# Side-chain replacements in a nanobody against a peptidoglycan-associated protein

The target was the outer membrane protein and related peptidoglycan-associated (lipo)protein from Pseudomonadota, possibly a single domain of it.

Target sequence: MITVHFSADALFGFDQATLRPEAIRELDDFLNQIRNTQFERIRVVGHTDRLGSEAYNLDLSQRRAQAVSAYLVRGGVPATSVSSTGAGESSPVTAPGDCRGNRATPSLIACLQPDRRVEVEVEARRLAAP

Starting nanobody, numbered sequentially rather than by an antibody scheme: EVQLLESGGGLVQPGGSLRLSCAASGRTFSTYDMGWFRQAPGKGREFVATIRRSGTTKYYGDSVKGRFTISRDNSKNTAYLQMNSLRAEDTAVYYCAASENSDIPGWLRDPSTYWGQGTQVTVSS

Backbone model:
């Protein structure tokens, strides 16, 4: 199993779920990495930072995960092998004490950048014996 | 041409943490994807993690998912591997690698891949 973290800032514009042109290059590189891999499933999970409402972040992360999964399906991944979910702000990678404050200052927004991501987990399929 | 020097290895107890550093010198660091591979005794080199030159995309091998974090600081020409929740099976020589080739499986066979000399990580009680 391989796990990929895509920066949401690199994939999308602020508060958007439409893939940027630069995102296409990163996603095509990913598709090339897995092209010769037999995989059982691919899980796409959207994540946000903690700024903004929980309900808004859940919806945004869901839409972002769906956009990535749709791109992978158009790129040849079987739709039955792909799932997408949004986790909103519930699974940060930044530590609670590292990015202090509740105001969306430029420094806080920069500190929380690692939490703004799409995770893609590729579960390798074991080759079935005939 | 680039030269890579790993540091930060050592002896640590199970459950402990270490941070490896890979300092690059020579040609422009920002043109390289950076990665970590490891080699346990009697085994081949195993992919651990890579980070794209932009810093925006990170790939992790199955055995280290959720425990290791790769990062880079282009202003210091350095890549890092934060290793948490270490286990005995993480014992290996850890090698830094640099490549302009984005095809990670090809790094081991591509003569243009730059490798450091390695740093030993030993996880033992």
């Amino acid at each position: 199993m391989i796990t990929v973290h895509f920066s949401a800032d690199a994939l999308f514009g602020f508060d958007q779920a439409t893939l940027r042109p630069e995102a296409i290059r990163e996603l095509d590189d990913f598709l090339n990495q897995i092209r010769n891999t037999q995989f059982e499933r691919i899980r796409v999970v959207g994540h946000t930072d903690r700024l903004g409402s929980e309900a808004y972040n859940l919806d945004l992360s869901q839409r972002r995960a769906q956009a990535v999964s749709a791109y992978l399906v158009r790129g040849g991944v079987p739709a039955t092998s792909v799932s997408s979910t949004g986790a909103g702000e519930s699974s940060p990678v930044t530590a609670p004490g590292d990015c202090r404050g509740n105001r969306a200052t430029p420094s806080l927004i920069a500190c929380l950048q690692p939490d703004r991501r799409v995770e893609v987990e590729v579960e390798a399929r074991r080759l079935a014996a005939p | 041409e680039v030269q890579l020097l790993e540091s930060g290895g050592g002896l640590v107890q199970p459950g402990g943490s270490l941070r490896l550093s890979c300092a690059a010198s020579g040609r422009t660091f920002s043109t390289y994807d950076m990665g970590w591979f490891r080699q346990a005794p009697g085994k081949g080199r195993e992919f651990v993690a890579t980070i794209r030159r932009s810093g925006t995309t990170k790939y992790y091998g199955d055995s280290v998912k959720g425990r290791f974090t790769i990062s880079r600081d282009n202003s210091k020409n350095t890549a890092y591997l934060q290793m948490n929740s270490l286990r005995a099976e993480d014992t290996a020589v850890y090698y830094c690698a640099a490549s302009e080739n984005s095809d990670i499986p090809g790094w081991l066979r591509d003569p243009s891949t730059y490798w450091g000399q390695g740093t030993q990580v030993t996880v033992s009680s």

All structures and binding effects described here were computed rather than measured, and experiments might show otherwise.

## The CDR2 strand

The first design carried Tyr59Gln, replacing a CDR2 ring that lay against the target's Val4, Phe30 and Gln33. With this replacement, contact with the target was predicted to weaken greatly. No reliable binding arrangement emerged, probably because a flexible, polar amide covers valine and phenylalanine poorly.

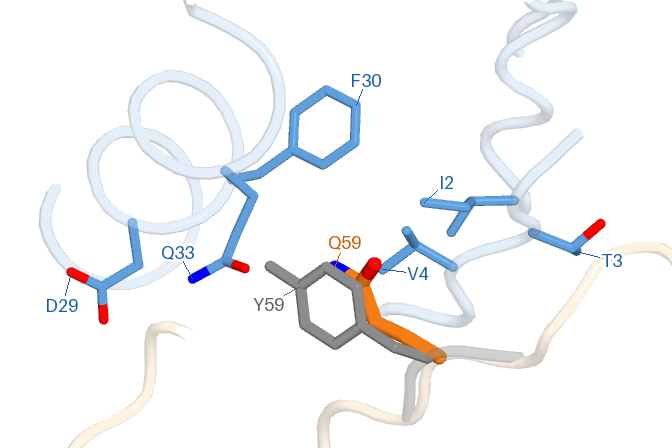
Tyr59Gln, laid onto the earlier pose near target Val4, Phe30 and Gln33, with the old side chain gray, the new one orange and target residues blue. The close-ups each come from a single predicted structure, whose polar contacts are dashed; only those that persist from model to model count as bonds in the text.

Tyr59Ser exchanged the same ring for a small hydroxyl side chain. Modelled binding fell far below that of the working design, still the starting sequence, and the nanobody's placement was uncertain. Serine presumably left the hydrophobic patch bare, its hydroxyl being no substitute for the ring.

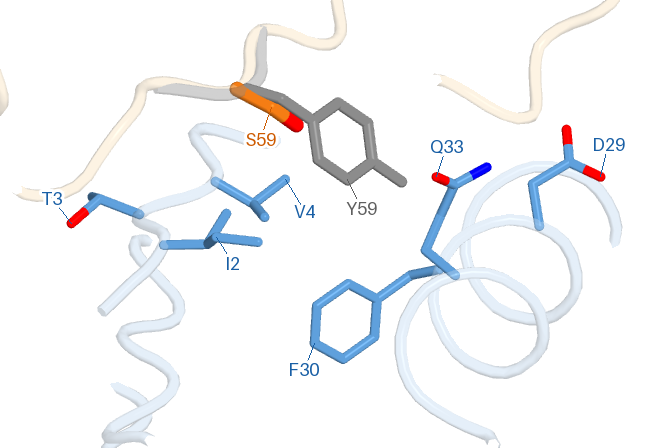
Tyr59Ser, laid onto the earlier pose near target Val4, Phe30 and Gln33.

Thr57Ser+Asp103Glu altered a threonine that rested on the target's Phe6 and hydrogen-bonded to Glu26, together with a CDR3 aspartate that grazed Gln33. The resulting binder likely ranked far below the working design. Its contacts could not be established. Losing the threonine's methyl group may have loosened the packing, but the two effects could not be separated.

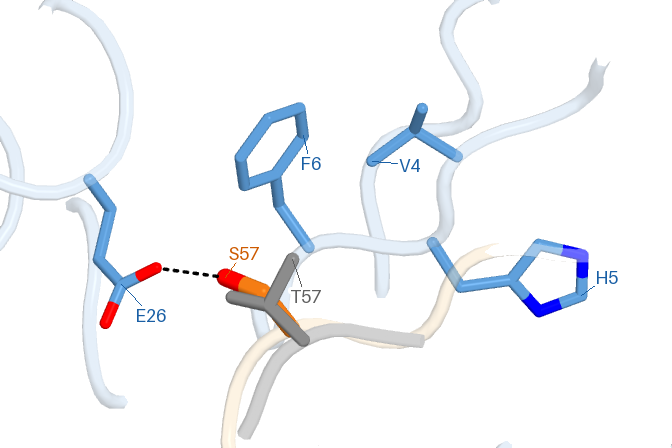
Thr57Ser, with target Val4, His5, Phe6 and Glu26.

Thr57Asp placed a carboxylate at that same contact with target Phe6 and Glu26. The calculation suggested much poorer binding and gave no dependable complex. Aspartate would be expected to repel Glu26 and to sit badly against an aromatic ring.

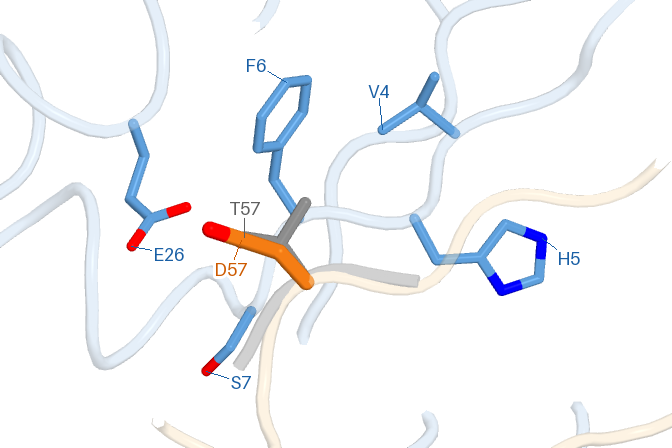
Thr57Asp, laid onto the earlier pose near target Phe6 and Glu26.

Lys58Ser shortened a residue whose backbone hydrogen-bonded to that of the target's His5. Contact with the target was expected to strengthen, and this became the working design. Ser58 kept the backbone bond, so the contacts did not explain the gain. Shedding a flexible, charged side chain may have helped.

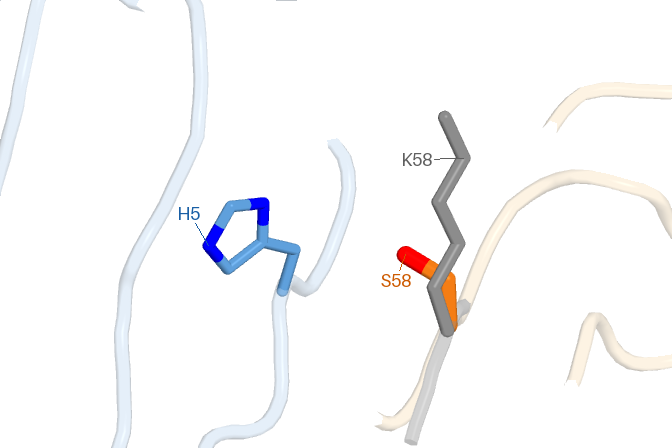
Lys58Ser, with target His5.

## CDR2 and the neighbouring CDR3 loop

Tyr59Leu+Ser102Asn replaced both the ring on target Val4, Phe30 and Gln33 and a CDR3 serine with a backbone hydrogen bond to Gln33. According to the model, binding dropped steeply relative to the working design. No pose could be trusted. Leucine, though hydrophobic, may lack the ring's reach and flat face, but a contribution from Asn102 could not be excluded.

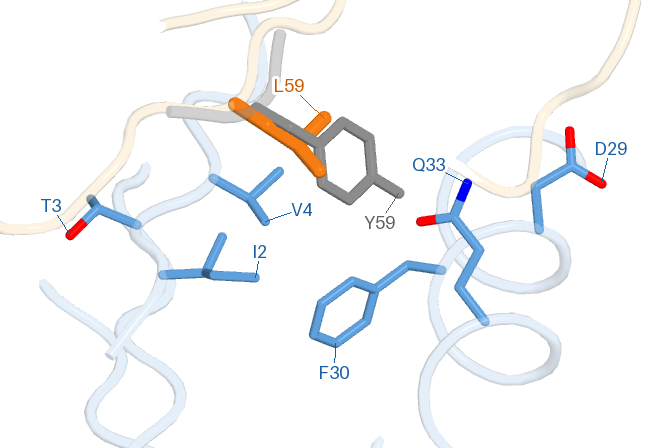
Tyr59Leu, with target Val4, Phe30 and Gln33.

Thr56Asn+Tyr59His changed that tyrosine along with a threonine that touched the target's Ala10 and formed a backbone-to-backbone hydrogen bond with Ser7. As a binder, this design was predicted to rank well behind the working design, and its orientation was unresolved. Histidine's smaller, more polar ring plausibly suited the patch less well, although the loss could also have arisen at position 56.

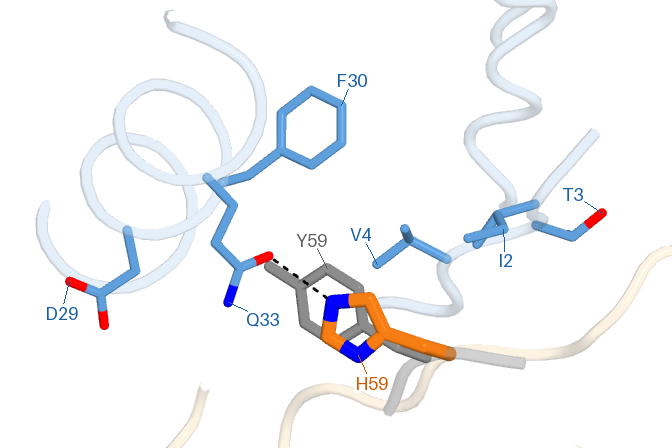
Tyr59His, with target Val4, Phe30 and Gln33.

Arg52Phe+Ile104Val involved two lightly engaged residues. The arginine skirted the target's Glu26, Asp29 and Gln33, while the isoleucine at this stage only brushed Gln33. The prediction pointed to much poorer binding, without a credible docked structure. Removing a positive charge near acidic residues may have been costly, but neither replacement was examined alone.

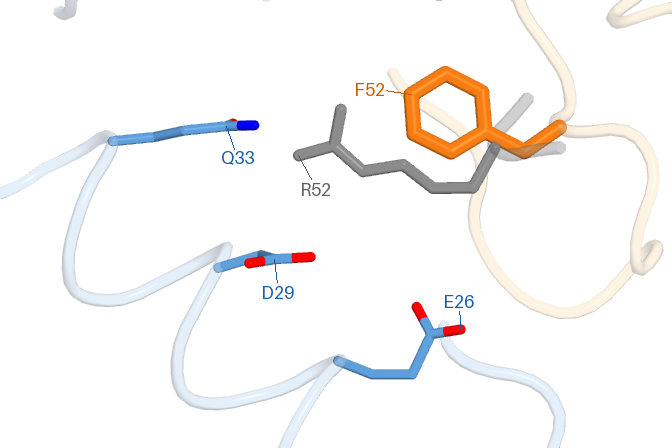
Arg52Phe, with target Glu26, Asp29 and Gln33.

## The strand beside target His5 and Phe6

Thr57Ile put a branched hydrocarbon in place of the threonine that met target Phe6 and Glu26. Association was expected to weaken sharply, and the model found no convincing fit. Isoleucine is bulkier and cannot offer Glu26 a side-chain hydrogen bond. Together with the serine and aspartate results, this suggested that the site favored threonine's compact pairing of hydroxyl and methyl.

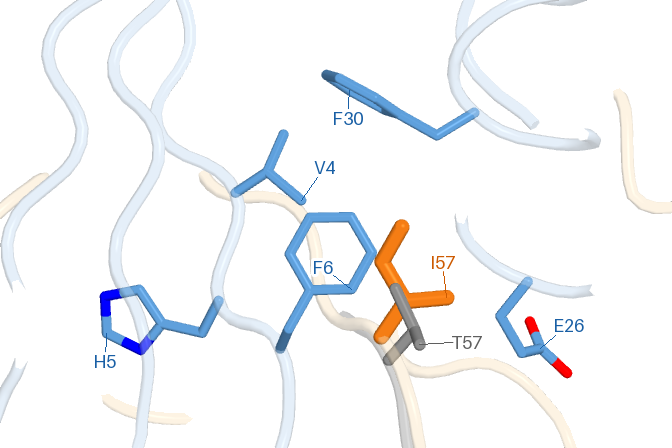
Thr57Ile, with target Phe6, Glu26 and Phe30.

Ser58Asp introduced a negative charge at the residue paired through its backbone with target His5. Computed binding moved far downward from the working design, leaving the geometry undetermined. Aspartate is a poor strand former and may have disturbed the pairing. Since serine had also outperformed lysine, the position seemed to prefer an uncharged residue.

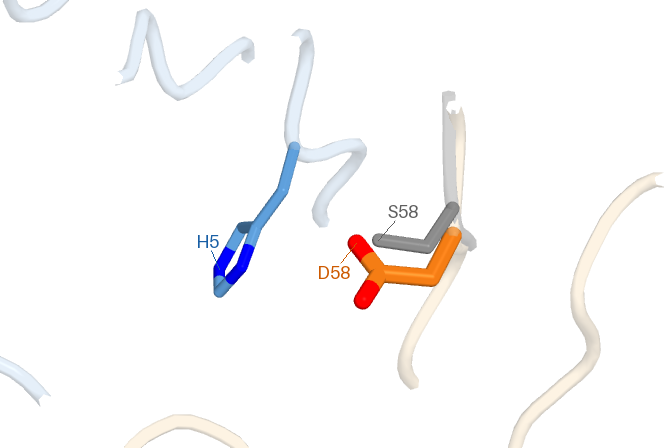
Ser58Asp, with target His5.

Ser58Met+Ser102Thr replaced the serines that made backbone hydrogen bonds with target His5 and Gln33, respectively. This binder likely ranked above the working design, and both replacements were carried forward. Met58 retained the backbone bond and added packing against His5, whereas Thr102 lost its bond and only skimmed Asp29 and Gln33. The added packing offered a plausible explanation, although neither replacement could be credited individually.

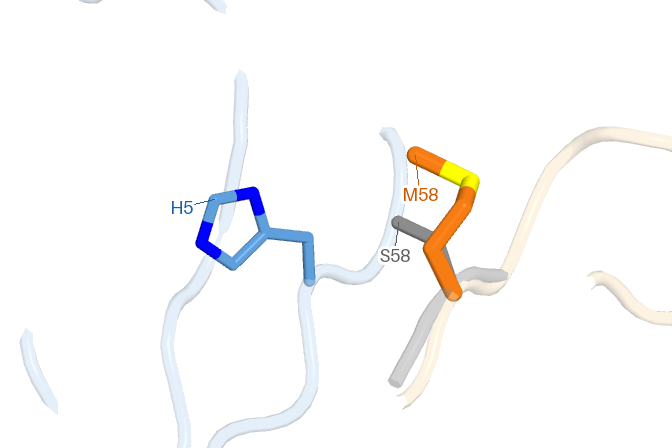
Ser58Met, with target His5.

## Contacts along the target helix

Thr102Asn changed the residue now in light contact with target Asp29 and Gln33. The model suggested essentially unchanged binding, so Thr102 stayed. Asn102 hydrogen-bonded to Asp29 and restored the backbone bond to Gln33, but such bonds may merely have replaced bonds to water. This tolerance hinted that leucine had been the liability in Tyr59Leu+Ser102Asn, albeit in a different background.

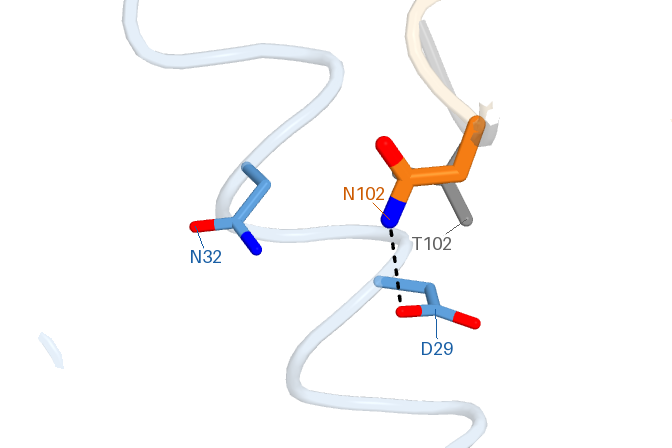
Thr102Asn, with target Asp29 and Asn32.

Ser54Asn enlarged a CDR2 residue that hydrogen-bonded to the target's Glu26 in the working design. Contact with the target was predicted to weaken, and the serine was kept. Asn54 still bonded to Glu26, and the binder's Lys65 gained packing against target Glu121, so the contacts did not account for the decline. The larger amide may have fitted the loop less comfortably.

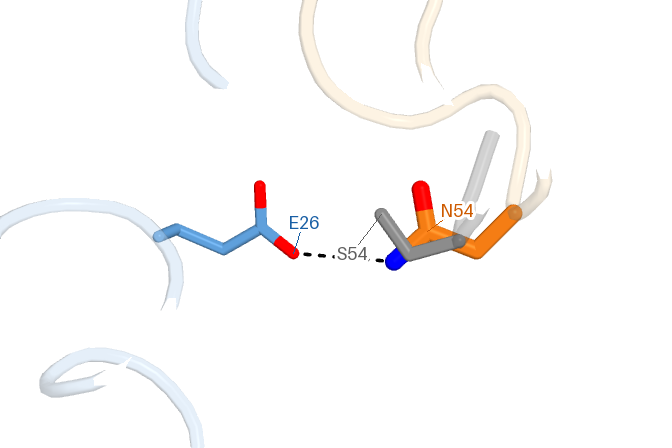
Ser54Asn, with target Glu26.

Thr57Arg+Tyr59Met replaced the threonine on target Phe6 and Glu26 and the tyrosine on Val4, Phe30 and Gln33. Relative to the working design, modelled binding fell a long way. Arg57 lay across Val4, Phe6 and Phe30 and formed a salt bridge with Asp29, but lost the Glu26 bond. Met59 reached Ile2 and Val4, but not Phe30 or Gln33.

Elsewhere in the binder, Thr56 gained a bond to target Glu26 as Ser54 lost its own, while Thr56 ceased packing against Ser7 and Ile104 against Gln33. The new salt bridge apparently could not compensate for this rearrangement.

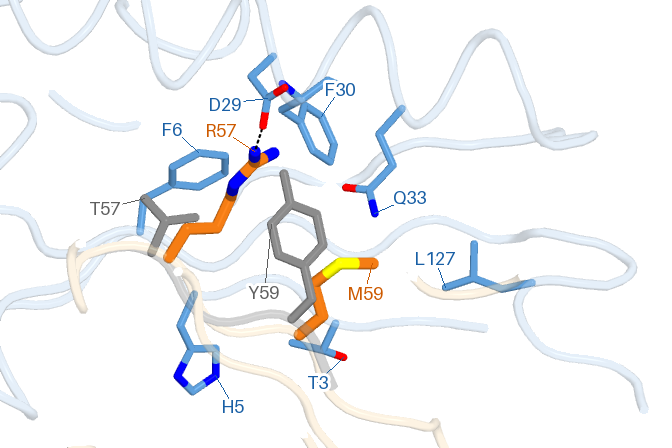
Thr57Arg+Tyr59Met, with target Phe6, Asp29, Phe30 and Gln33.

Pro105Asn replaced a CDR3 proline that made only glancing contact with target Gln33. The binder was predicted to rank above the working design and took its place. Asn105 was just as marginal a contact, so direct interactions did not explain the gain. Removing proline's backbone constraint may have let the adjoining residues settle against the helix.

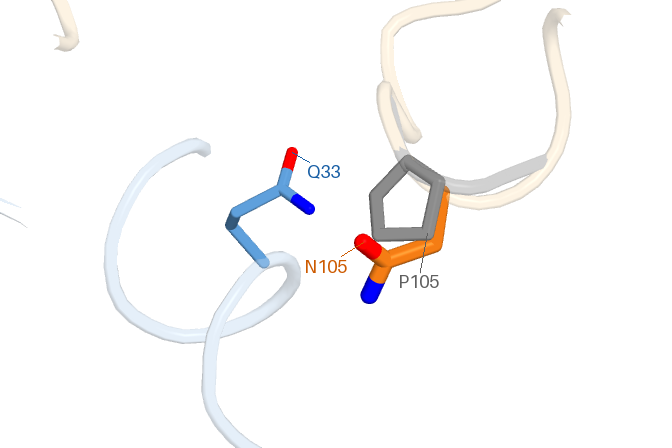
Pro105Asn, with target Gln33.

## What the target favors

The best design overall carried Lys58Met+Ser102Thr+Pro105Asn. It was predicted to bind far better than the starting nanobody, with a confidently modelled interface.

Final sequence: EVQLLESGGGLVQPGGSLRLSCAASGRTFSTYDMGWFRQAPGKGREFVATIRRSGTTMYYGDSVKGRFTISRDNSKNTAYLQMNSLRAEDTAVYYCAASENTDINGWLRDPSTYWGQGTQVTVSS

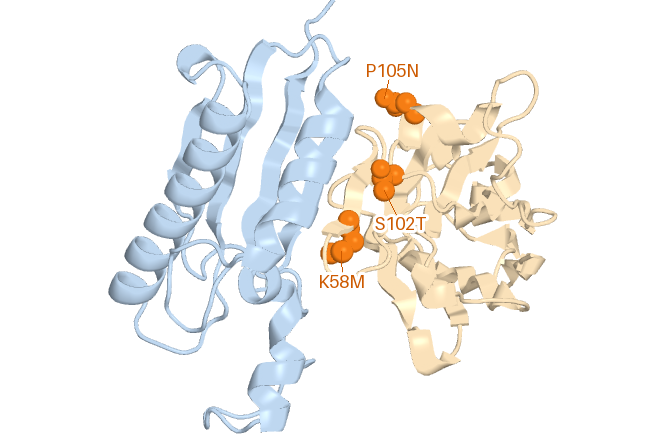
The whole final complex, with the target pale blue, the binder pale orange and side chains that differ from the start as orange spheres.

The predictions favored a binder that paired along the target's N-terminal strand, with backbone hydrogen bonds from binder Thr56, Met58, Tyr60 and Asp62 to target Ser7, His5, Thr3 and Met1, respectively. Binder Lys65 added packing against Met1 and Thr3. Position 58 did best with an uncharged residue, either serine or methionine, although methionine's packing against His5 was no longer evident in the final complex.

The side-chain preferences appeared strictest at binder positions 57 and 59, where every design with a replacement was predicted to bind far worse. Tyr59 supplied a broad aromatic surface across target Ile2, Val4, Phe30 and Gln33, while Thr57 combined compact packing on Phe6 with a hydrogen bond to Glu26. Beside Glu26, the small Ser54 was also preferred to asparagine. In CDR3, Asp103 and Ile104 engaged target Gln33, position 102 accepted threonine or asparagine, and position 105 favored asparagine over proline.

The predictions argued against acidic residues at binder positions 57 and 58, extra bulk at 54 or 57, and giving up Tyr59. Less certainly, they favored keeping Arg52 near the target's acidic residues. Added hydrogen bonds or salt bridges did not in themselves signal better predicted binding.